# Candidate notes: an antibody Fv against a helix-turn-helix regulator

The target was a helix-turn-helix transcriptional regulator from Eggerthellaceae, and the binder an antibody Fv.

Target sequence: MNGDFKIGLGTAIRMRRAKANLKKEQFALMVGINRLTLRKIESGTANPQLDVLLKIANGLDVPISTLFFEGEALAREFAEKRPFA

Starting heavy and light chains, each numbered sequentially from its first residue: VH: QVQLVQSGAEVKKPGSSVKVSCKASGGTFSRRIISWVRQAPGQGLEWMGGIFTGAGATNYAQKFQGRVTITADESTSTAYMELSSLRSEDTAVYYCARRGRYNYGGIFLFGRLLDIWGQGTTVTVSS VL: QSALTQPASVSASPGQSITISCTGTSSDVDLLNYVSWYQQHPGKAPKLLIFDVSKRPSGVSHRFSGSKSGNTASLTISGLQAEDEADYYCASRVGIFEFVFGTGTKVTVL

The two are predicted to dock like this:
């Protein structure tokens, strides 16, 4: 669940950033975070502090609860699509 | 005092381009969103586009896509809006405005407001 | 047209209170969650009066207040004064960068 959620959350962030036509480097600078940190968050391999997630949600102009809801929904989809799930 | 100071009025012929400047003073320019809003005579406010000054990321209203270019120069604390292929209906006052932000213990978040406005630049397009 | 609709004009006598409505479409219920209001005197740039529905920036008179109910935001001007005669616009976000402005309301002090 935790790994699936991090992947789901990262995917939700990447999808919203890409829909806004913002490159990773542009978005990282915009919200004031390290580009490598953003890459790890979007790939689901980071355990970011709450302040980082607040900056990301603010930069995407959505409530942080929306990102968490979308992350949970995507995590469920990924778990359902895995072999032997 | 935080100010946005815009370039002076312009008279242009149809088919030409105009480039309006917006210089920030007395406050921060880096890592800001600058919006451009126009107002035709007797009409309301119309958002045209915006830029994040630190990385040059831009977004334009669909109506102006392909005709508007917004840029920023951090070294001079100046944003620019260029509108091409001018028509008589582009006659308007053009404002730049800064998106406000919140400071929570050194953490800056973009607000959902335009806190500082330039004085406006009148652009008249006539034959 | 604009997604935010305001009455074209409102008038009242000095000392009275007025309320200006800003109504979103039924399909955009989130449009009004973070409404801001701007005052514009003739020949002048807009000035921020209210943000996040009801918050006043420093230096704005307490005679200006904002509220929201359902799909309608409201700006109230109490103790109307001659200098309140101006155009008033609500605004909200539509995306990461974009703002939408209301249709505007001319306030006349009788």
């Amino acid at each position: 669940m935790n790994g699936d959620f991090k992947i789901g959350l990262g995917t939700a962030i990447r999808m919203r950033r890409a829909k806004a036509n913002l490159k990773k480097e542009q978005f990282a600078l915009m919200v004031g975070i390290n580009r490598l940190t953003l890459r790890k968050i979007e790939s689901g391999t980071a355990n970011p502090q709450l302040d980082v997630l607040l900056k990301i949600a603010n930069g995407l102009d959505v409530p942080i609860s929306t990102l968490f809801f979308e992350g949970e929904a995507l995590a469920r989809e990924f778990a359902e699509k895995r072999p032997f799930a | 005092q935080v100010q946005l100071v815009q370039s002076g009025a312009e008279v242009k012929k149809p088919g030409s381009s105009v480039k309006v400047s917006c210089k920030a003073s007395g406050g921060t320019f880096s890592r800001r969103i600058i919006s451009w809003v126009r107002q035709a005579p007797g009409q309301g406010l119309e958002w045209m586009g915006g830029i994040f000054t630190g990385a040059g990321a831009t977004n334009y209203a669909q109506k102006f896509q392909g005709r508007v270019t917004i840029t920023a120069d951090e070294s001079t604390s100046t944003a620019y809006m260029e509108l091409s292929s001018l028509r008589s209906e582009d006659t308007a006052v053009y404002y730049c405005a800064r998106r406000g932000r919140y400071n929570y213990g050194g953490i800056f978040l973009f607000g959902r407001l335009l806190d500082i406005w330039g004085q406006g630049t009148t652009v008249t397009v006539s034959s | 047209q604009s997604a935010l609709t305001q009455p074209a004009s409102v008038s009242a006598s000095p000392g009275q209170s007025i309320t200006i409505s800003c109504t979103g479409t039924s399909s955009d219920v989130d449009l009004l969650n973070y409404v801001s209001w701007y005052q514009q005197h003739p020949g002048k740039a807009p000035k921020l009066l209210i943000f996040d529905v009801s918050k006043r920036p420093s230096g704005v008179s307490h005679r200006f207040s904002g509220s929201k109910s359902g799909n309608t935001a409201s700006l109230t001007i109490s103790g109307l004064q001659a200098e309140d005669e101006a155009d008033y616009y609500c605004a909200s976000r539509v995306g990461i960068f974009e703002f939408v402005f209301g249709t505007g309301t001319k306030v006349t002090v009788l």

Every structure and every outcome below was computed, not measured, so "better" and "worse" describe predictions of binding rather than observed affinity.

## Heavy R99Y

The first candidate carried a single mutation in CDR-H3. In the starting design, heavy R99 formed a salt bridge with D61, an acidic residue in a loop of the target. Tyrosine is also large, but it is aromatic and uncharged.

The candidate was predicted to bind worse than the starting design, which stayed the running best. Heavy Y99 had no lasting contact with the target. The likely reason is charge: tyrosine cannot replace the ionic attraction between arginine and D61.

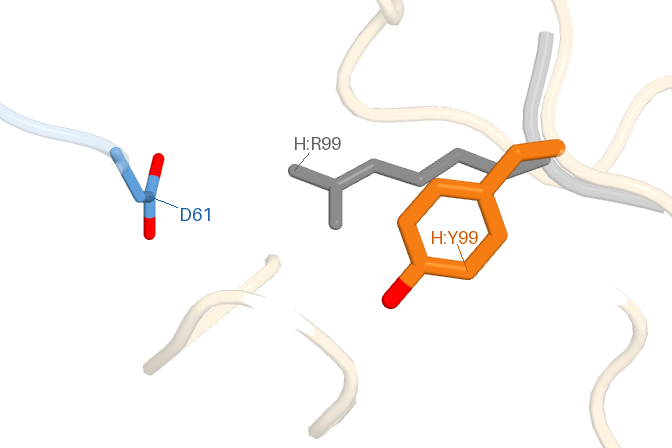
Close-up of heavy R99Y with the target's D61; the old side chain is gray, the new one orange and the target blue. Throughout, dashed lines are the polar contacts of just the one model drawn; the discussion ignores those that don't recur across predictions.

## Heavy A55L + heavy I107R + light R93T

Three mutations came together. Heavy A55, in CDR-H2, packed against the target's Q26. Heavy I107, in CDR-H3, lay against D51 and K55 on the helical face. Light R93, in CDR-L3, packed against D61 and formed a salt bridge with it.

The candidate scored below the running best, so none of the three was carried forward. Heavy L55 now rested on L29 instead of Q26, heavy R107 formed a salt bridge with D51, and light T93 made a hydrogen bond to D61. Elsewhere, heavy F52 lost its packing on L29, and light I96 moved off A20 and L60 and onto G59. One inference is that the new polar contacts did not repay the disturbed packing, but the trio cannot show which mutation did the harm.

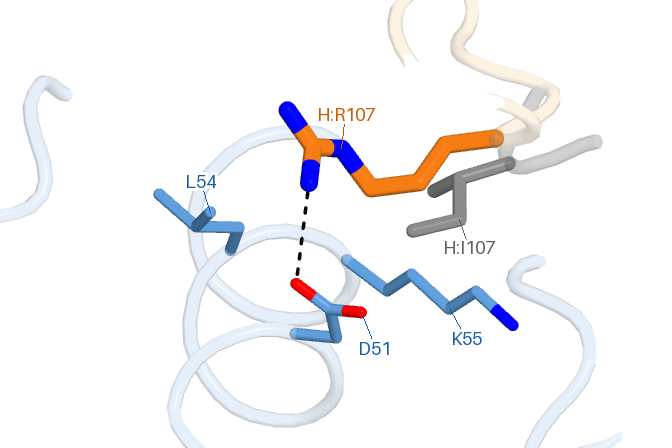
Close-up of heavy I107R with the target's D51, L54 and K55.

## Heavy A55S

This candidate changed heavy A55 alone. The alanine's small nonpolar side chain packed against Q26, and serine is nearly the same size but carries a hydroxyl group.

The mutation was predicted to impair binding, and alanine stayed. Heavy S55 only grazed Q26 and L29. A plausible reading is that a polar group fits this spot less well than a plain methyl.

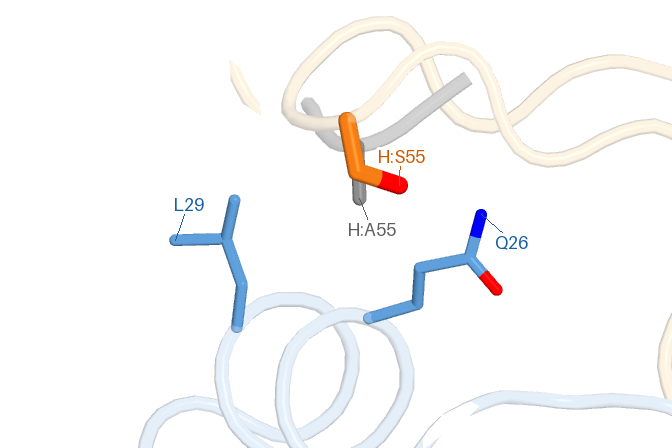
Close-up of heavy A55S with the target's Q26 and L29.

## Heavy T53P + light G95S + light F97W

Again three mutations arrived as a set. Heavy T53, in CDR-H2, had no lasting contact with the target. In CDR-L3, light G95 brushed D61, and light F97 came only lightly against L22 and M30.

The set was predicted to improve binding, and all three mutations entered the running best. Light W97 now packed firmly against L22 and M30, while light S95 still touched D61 only slightly and heavy P53 touched nothing. Light I96 gained G59 but lost A20 and L60, and heavy F52 lost L29. Tryptophan's larger aromatic surface may explain the firmer packing, though the gain belongs to the set, since no single mutation was tested alone.

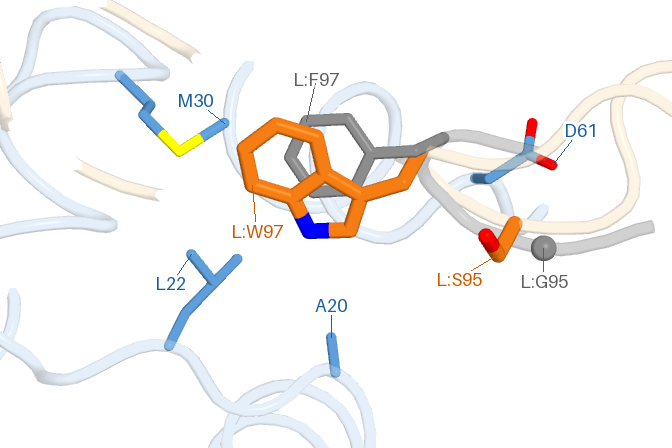
Close-up of light F97W and light G95S with the target's A20, L22, M30 and D61.

## Light R93S

Light R93 was changed by itself. It packed against D61 and formed a salt bridge with it; serine is much smaller and has no charge, only a hydroxyl.

The candidate scored above the running best and replaced it. Light S93 made a hydrogen bond to D61. Heavy R99 now formed its salt bridge with the same acid, the side chain of heavy R112 bonded to D61's backbone, and the backbone of heavy T58 bonded to N21. Light W97 lost its packing on M30. Perhaps a small polar residue left more room around D61 for the heavy chain's arginines.

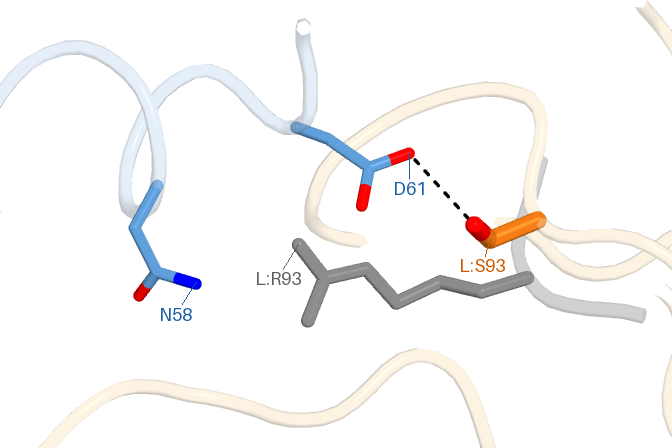
Close-up of light R93S with the target's N58 and D61.

## Heavy F110T + light Y34F + light S93Y

Heavy F110, in CDR-H3, packed against M30 and bonded to N58 through its own backbone. Light Y34, in CDR-L1, had no lasting contact with the target. Light S93 held its hydrogen bond to D61.

Together these mutations were predicted to be strongly damaging, and none was kept. Heavy T110 retained the backbone bond to N58 but lost the packing on M30. Light Y93 lay against D61 without the hydrogen bond, light F34 still touched nothing, and heavy T58 and heavy R112 each lost contacts. Heavy I33 and light W97 did gain packing on M30. Threonine offers far less hydrophobic surface than phenylalanine, which may have mattered, but the blame cannot be divided.

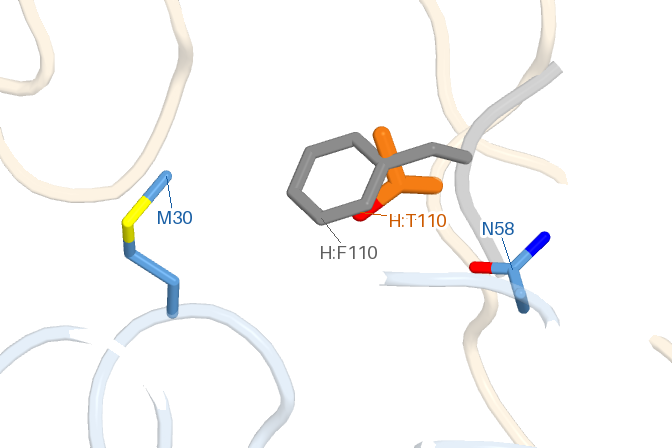
Close-up of heavy F110T with the target's M30 and N58.

## Heavy A55I + heavy L109D + light S95R

In the running best, heavy A55 packed against Q26 and bonded to it through its backbone. Heavy L109, in CDR-H3, packed against L54, K55 and N58. Light S95 made a backbone hydrogen bond to D61.

This candidate scored far below the running best, which was unchanged. The model could not place it reliably against the target, so there were no trustworthy new contacts to compare. The combination was predicted to be badly tolerated, but neither the cause nor the responsible mutation can be read from it.

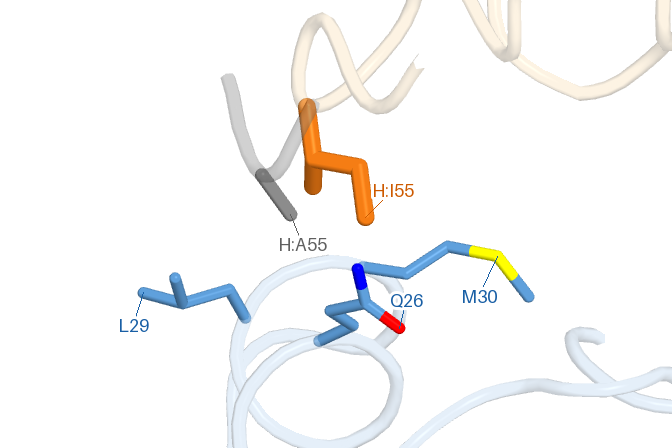
Close-up of heavy A55I with the target's Q26, L29 and M30.

## Heavy F108L

Heavy F108 sat in CDR-H3 without lasting contact with the target. Leucine kept the position hydrophobic but removed the aromatic ring.

The mutation was predicted to be tolerated, scoring about level with the running best, and it was not carried forward. Heavy L108 also made no lasting contact, which fits a position where the ring itself does little for binding.

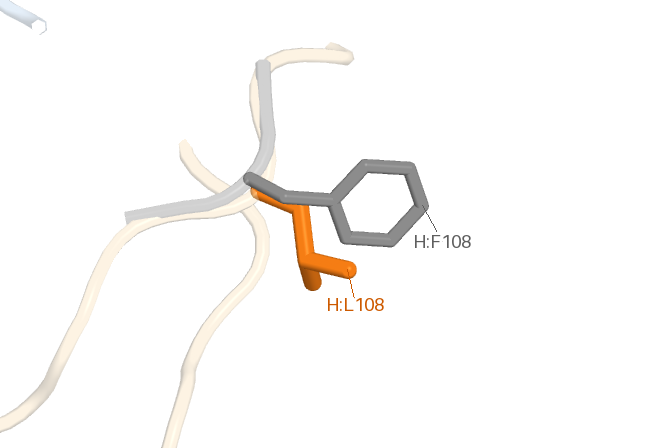
Close-up of heavy F108L, where no target residue is close enough to be drawn.

## Light L32E

Light L32, in CDR-L1, had no lasting contact with the target. Glutamate replaced its hydrophobic side chain with a negatively charged one.

The candidate was predicted to bind worse, and leucine stayed. Light E32 touched the target no more than its predecessor had, so the contacts do not explain the drop.

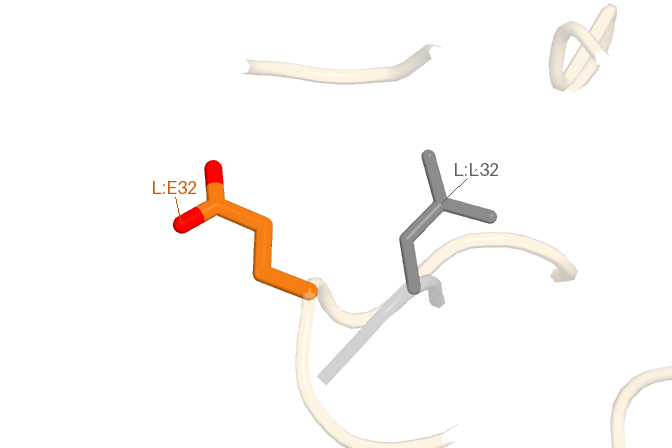
Close-up of light L32E, where no target residue is close enough to be drawn.

## Heavy A57G

Heavy A57, in CDR-H2, packed its methyl group against Q26. Glycine removed that methyl, leaving no side chain.

The mutation was predicted to be strongly damaging, and the running best stood. Heavy G57 barely reached Q26, heavy A55 lost its packing on the same residue, and heavy T58 lost its backbone bond to N21. Light W97 gained packing on M30. The likely reason is the missing methyl, small as it is, at a closely fitted contact.

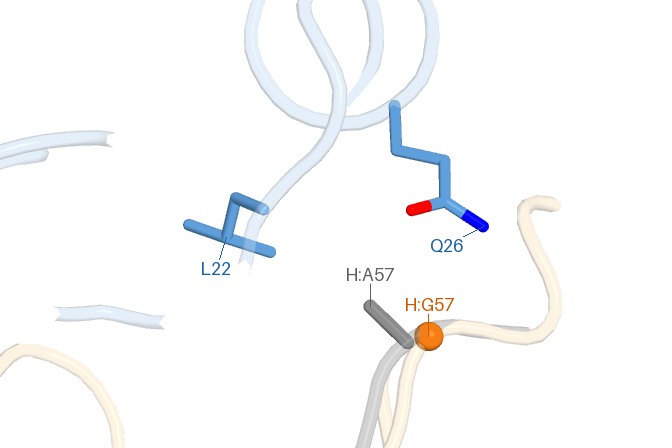
Close-up of heavy A57G with the target's L22 and Q26.

## Light I96L

Light I96, in CDR-L3, packed against M30 and G59. Leucine has the same number of atoms and similar hydrophobicity, but branches at a different point.

The candidate scored below the running best, and isoleucine was retained. Light L96 kept M30 but lost G59. Light W97 gained M30, while heavy A57 lost Q26, heavy T58 lost its bond to N21 and heavy R99 lost its salt bridge with D61. Since the hydrophobic character hardly changed, side-chain shape is the more likely cause.

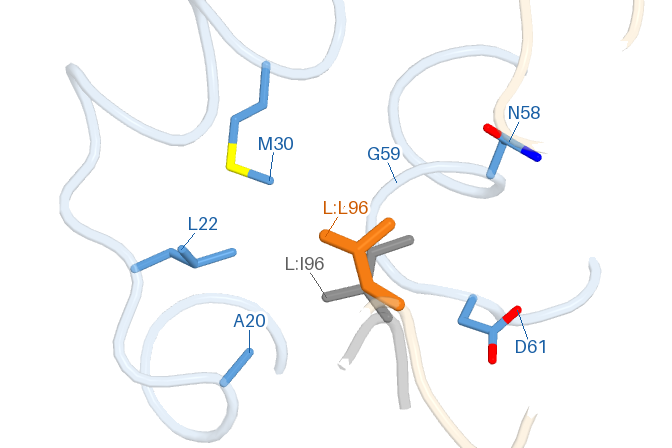
Close-up of light I96L with the target's A20, L22, M30, N58, G59 and D61.

## Heavy A55T + light S95R + light W97L

Heavy A55 packed against Q26 and bonded to it through its backbone, and light S95 bonded to D61 through its backbone. Light W97 packed against A20 and L22, and its side chain made a hydrogen bond to A20's backbone.

The set was predicted to be strongly damaging, and nothing was carried forward. No reliable placement of this candidate emerged, so its contacts cannot be compared. Leucine could not have supplied tryptophan's side-chain hydrogen bond, but how much that counted among three changes is unknown.

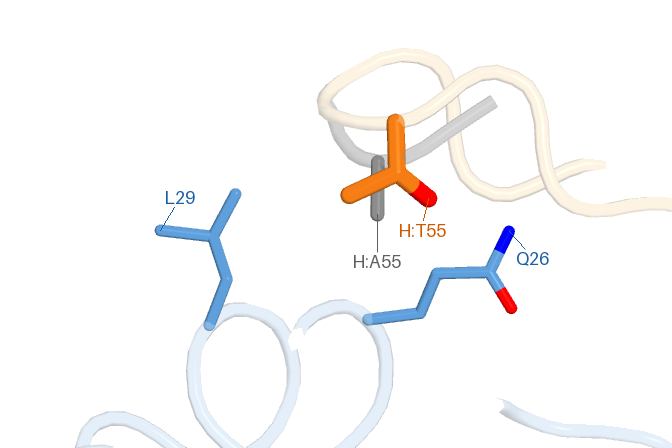
Close-up of heavy A55T with the target's Q26 and L29.

## Heavy L113Y

Heavy L113, near the end of CDR-H3, had no lasting contact with the target. Tyrosine brought an aromatic ring and a hydroxyl.

The mutation was predicted to be advantageous, and the candidate became the running best. Heavy Y113 did not touch the target either, so the contacts do not account for the gain. An indirect effect within the antibody is possible, but nothing here shows it.

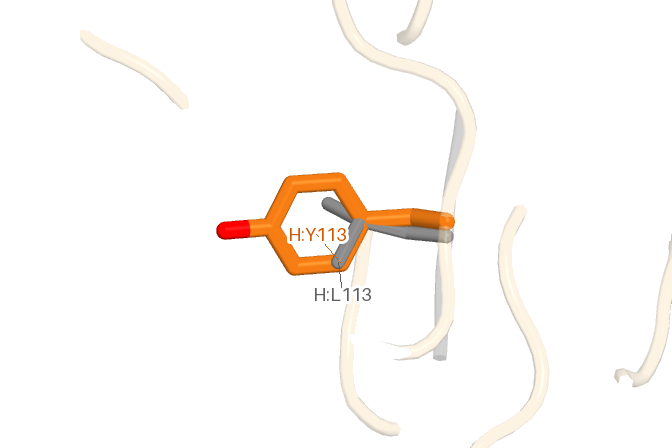
Close-up of heavy L113Y, where no target residue is close enough to be drawn.

## Heavy L109K

Heavy L109 packed against K55 and N58. Lysine is long as well, but ends in a positive charge.

The candidate was predicted to bind far worse, and leucine stayed. Heavy K109 kept N58 but lost K55. Heavy R99 lost its salt bridge with D61, heavy F110 its backbone bond to N58, and light S93 its bond to D61. Repulsion between the new lysine and the target's K55 is a likely contributor.

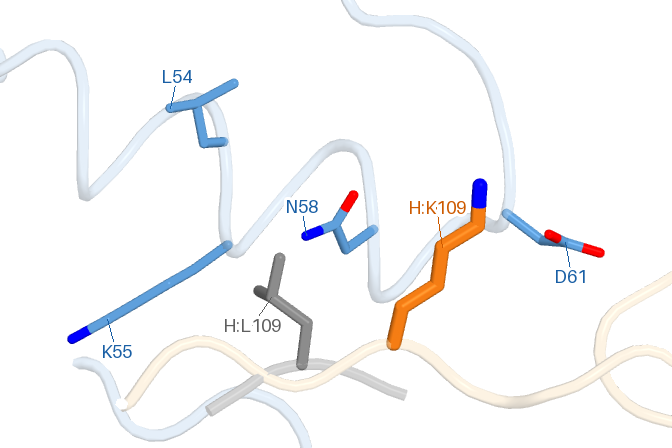
Close-up of heavy L109K with the target's L54, K55, N58 and D61.

## Heavy G56Y

Heavy G56, in CDR-H2, only just reached Q26. Tyrosine put a large aromatic side chain where there had been none.

The candidate scored about the same as the running best, which was kept. Heavy Y56 still made only a faint contact with Q26. The side chain of heavy N59 gained a hydrogen bond to A20's backbone, while heavy L109 lost its packing on K55. Those two changes may have offset each other.

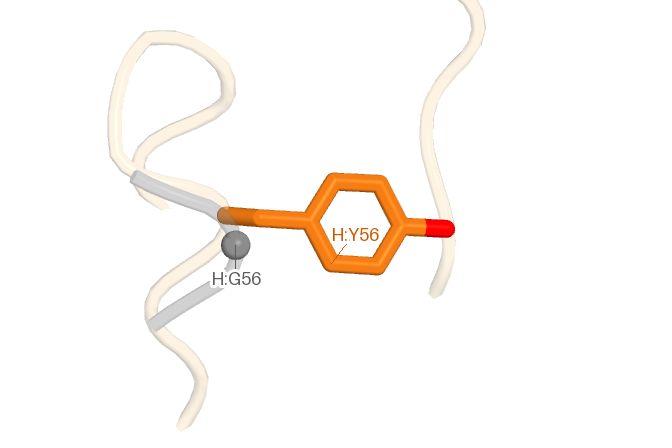
Close-up of heavy G56Y, where no target residue is close enough to be drawn.

## Light S93D

Light S93 made a hydrogen bond to D61. Aspartate is only slightly larger, but negatively charged.

The mutation was predicted to be strongly damaging, and serine remained. Light D93 sat close to D61 with the same charge and without the hydrogen bond. Repulsion between the two acids is the likely reason.

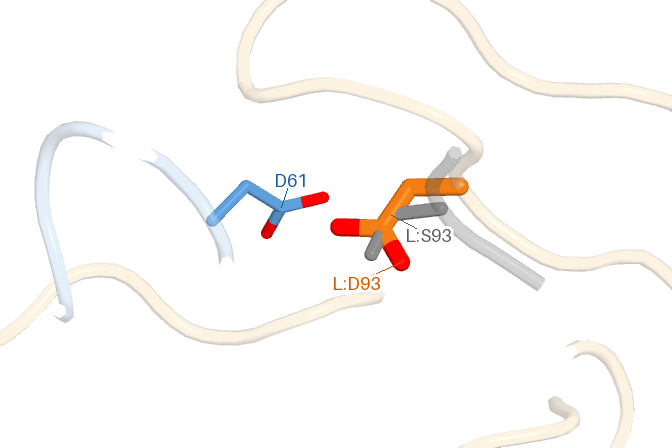
Close-up of light S93D with the target's D61.

## Heavy A55F

Heavy A55 packed against Q26 and bonded to it through its backbone. Phenylalanine, tested here alone, is hydrophobic like alanine but far larger.

The candidate scored far below the running best, and alanine stayed. Heavy F55 packed against both Q26 and L29, yet the backbone bond to Q26 was gone and heavy A57 no longer packed there. The side chain of heavy R112 gained a bond to V62's backbone. The ring was probably too bulky for the close fit around Q26.

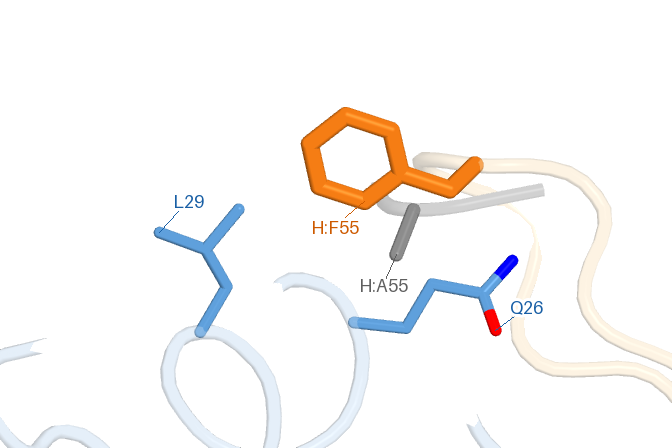
Close-up of heavy A55F with the target's Q26 and L29.

## Heavy G54L + heavy A55F + heavy T58A

All three mutations lay in CDR-H2. Heavy G54 lightly touched L29, heavy A55 packed against Q26 and bonded to it through its backbone, and heavy T58 bonded to N21 through its backbone.

The set was predicted to impair binding severely, and the running best stood. Heavy L54 packed against L29, and heavy F55 spread over L22, Q26, L29 and M30. Heavy A58 made no lasting contact, heavy A57 lost Q26 and heavy I107 lost K55. More hydrophobic contact evidently did not ensure a better prediction. A55F had done large damage alone, so the effects of the other two remain unclear.

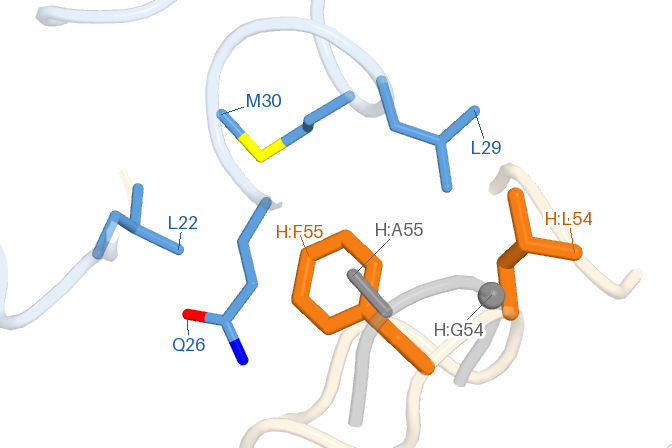
Close-up of heavy A55F and heavy G54L with the target's Q26, L22, L29 and M30.

## The overall best

The best design was the candidate that added heavy L113Y to heavy T53P, light G95S, light F97W and light R93S. It was predicted to bind far better than the starting design.

Final heavy and light chains: VH: QVQLVQSGAEVKKPGSSVKVSCKASGGTFSRRIISWVRQAPGQGLEWMGGIFPGAGATNYAQKFQGRVTITADESTSTAYMELSSLRSEDTAVYYCARRGRYNYGGIFLFGRYLDIWGQGTTVTVSS VL: QSALTQPASVSASPGQSITISCTGTSSDVDLLNYVSWYQQHPGKAPKLLIFDVSKRPSGVSHRFSGSKSGNTASLTISGLQAEDEADYYCASSVSIWEFVFGTGTKVTVL

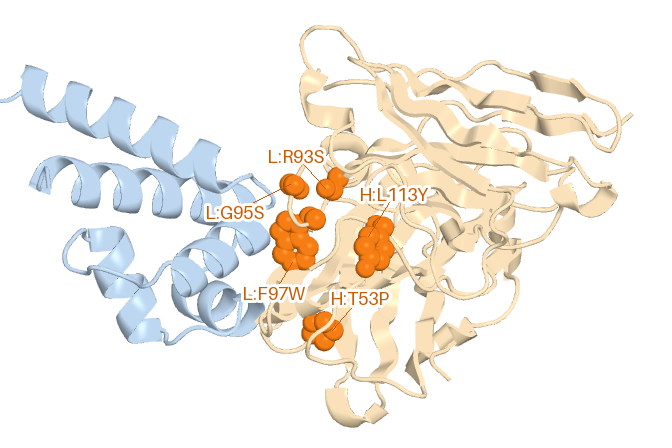
The whole final complex, with the target pale blue, the binder pale orange, and the side chains that differ from the start shown as orange spheres.

## What this target wants from a binder

The predictions favored positive charge from the heavy chain at D61. Heavy R99 and R112 both formed salt bridges there, and losing the charge at 99 was costly. Light 93 suited a small, neutral serine better than arginine, and an acid there was strongly disfavored. Threonine and tyrosine at 93 failed only in company, so their own effects are unknown.

Around Q26, the predictions favored small nonpolar residues: alanine at heavy 55 and 57. Serine and phenylalanine each failed alone at 55, as did glycine at 57. The backbone bonds from heavy 55 to Q26 and heavy 58 to N21 also seem worth protecting.

The hydrophobic contacts called for fitted side chains. Heavy L109 served beside K55, where lysine was strongly disfavored, and light I96 was preferred to leucine against M30 and G59. Heavy F110 on M30 and light W97 on A20 and L22 look useful, though both were tested only within sets. Arginine at light 95 is a doubtful choice, having appeared only in two failed sets.

Contacts were not the whole story: heavy L113Y helped and light L32E hurt without either touching the target.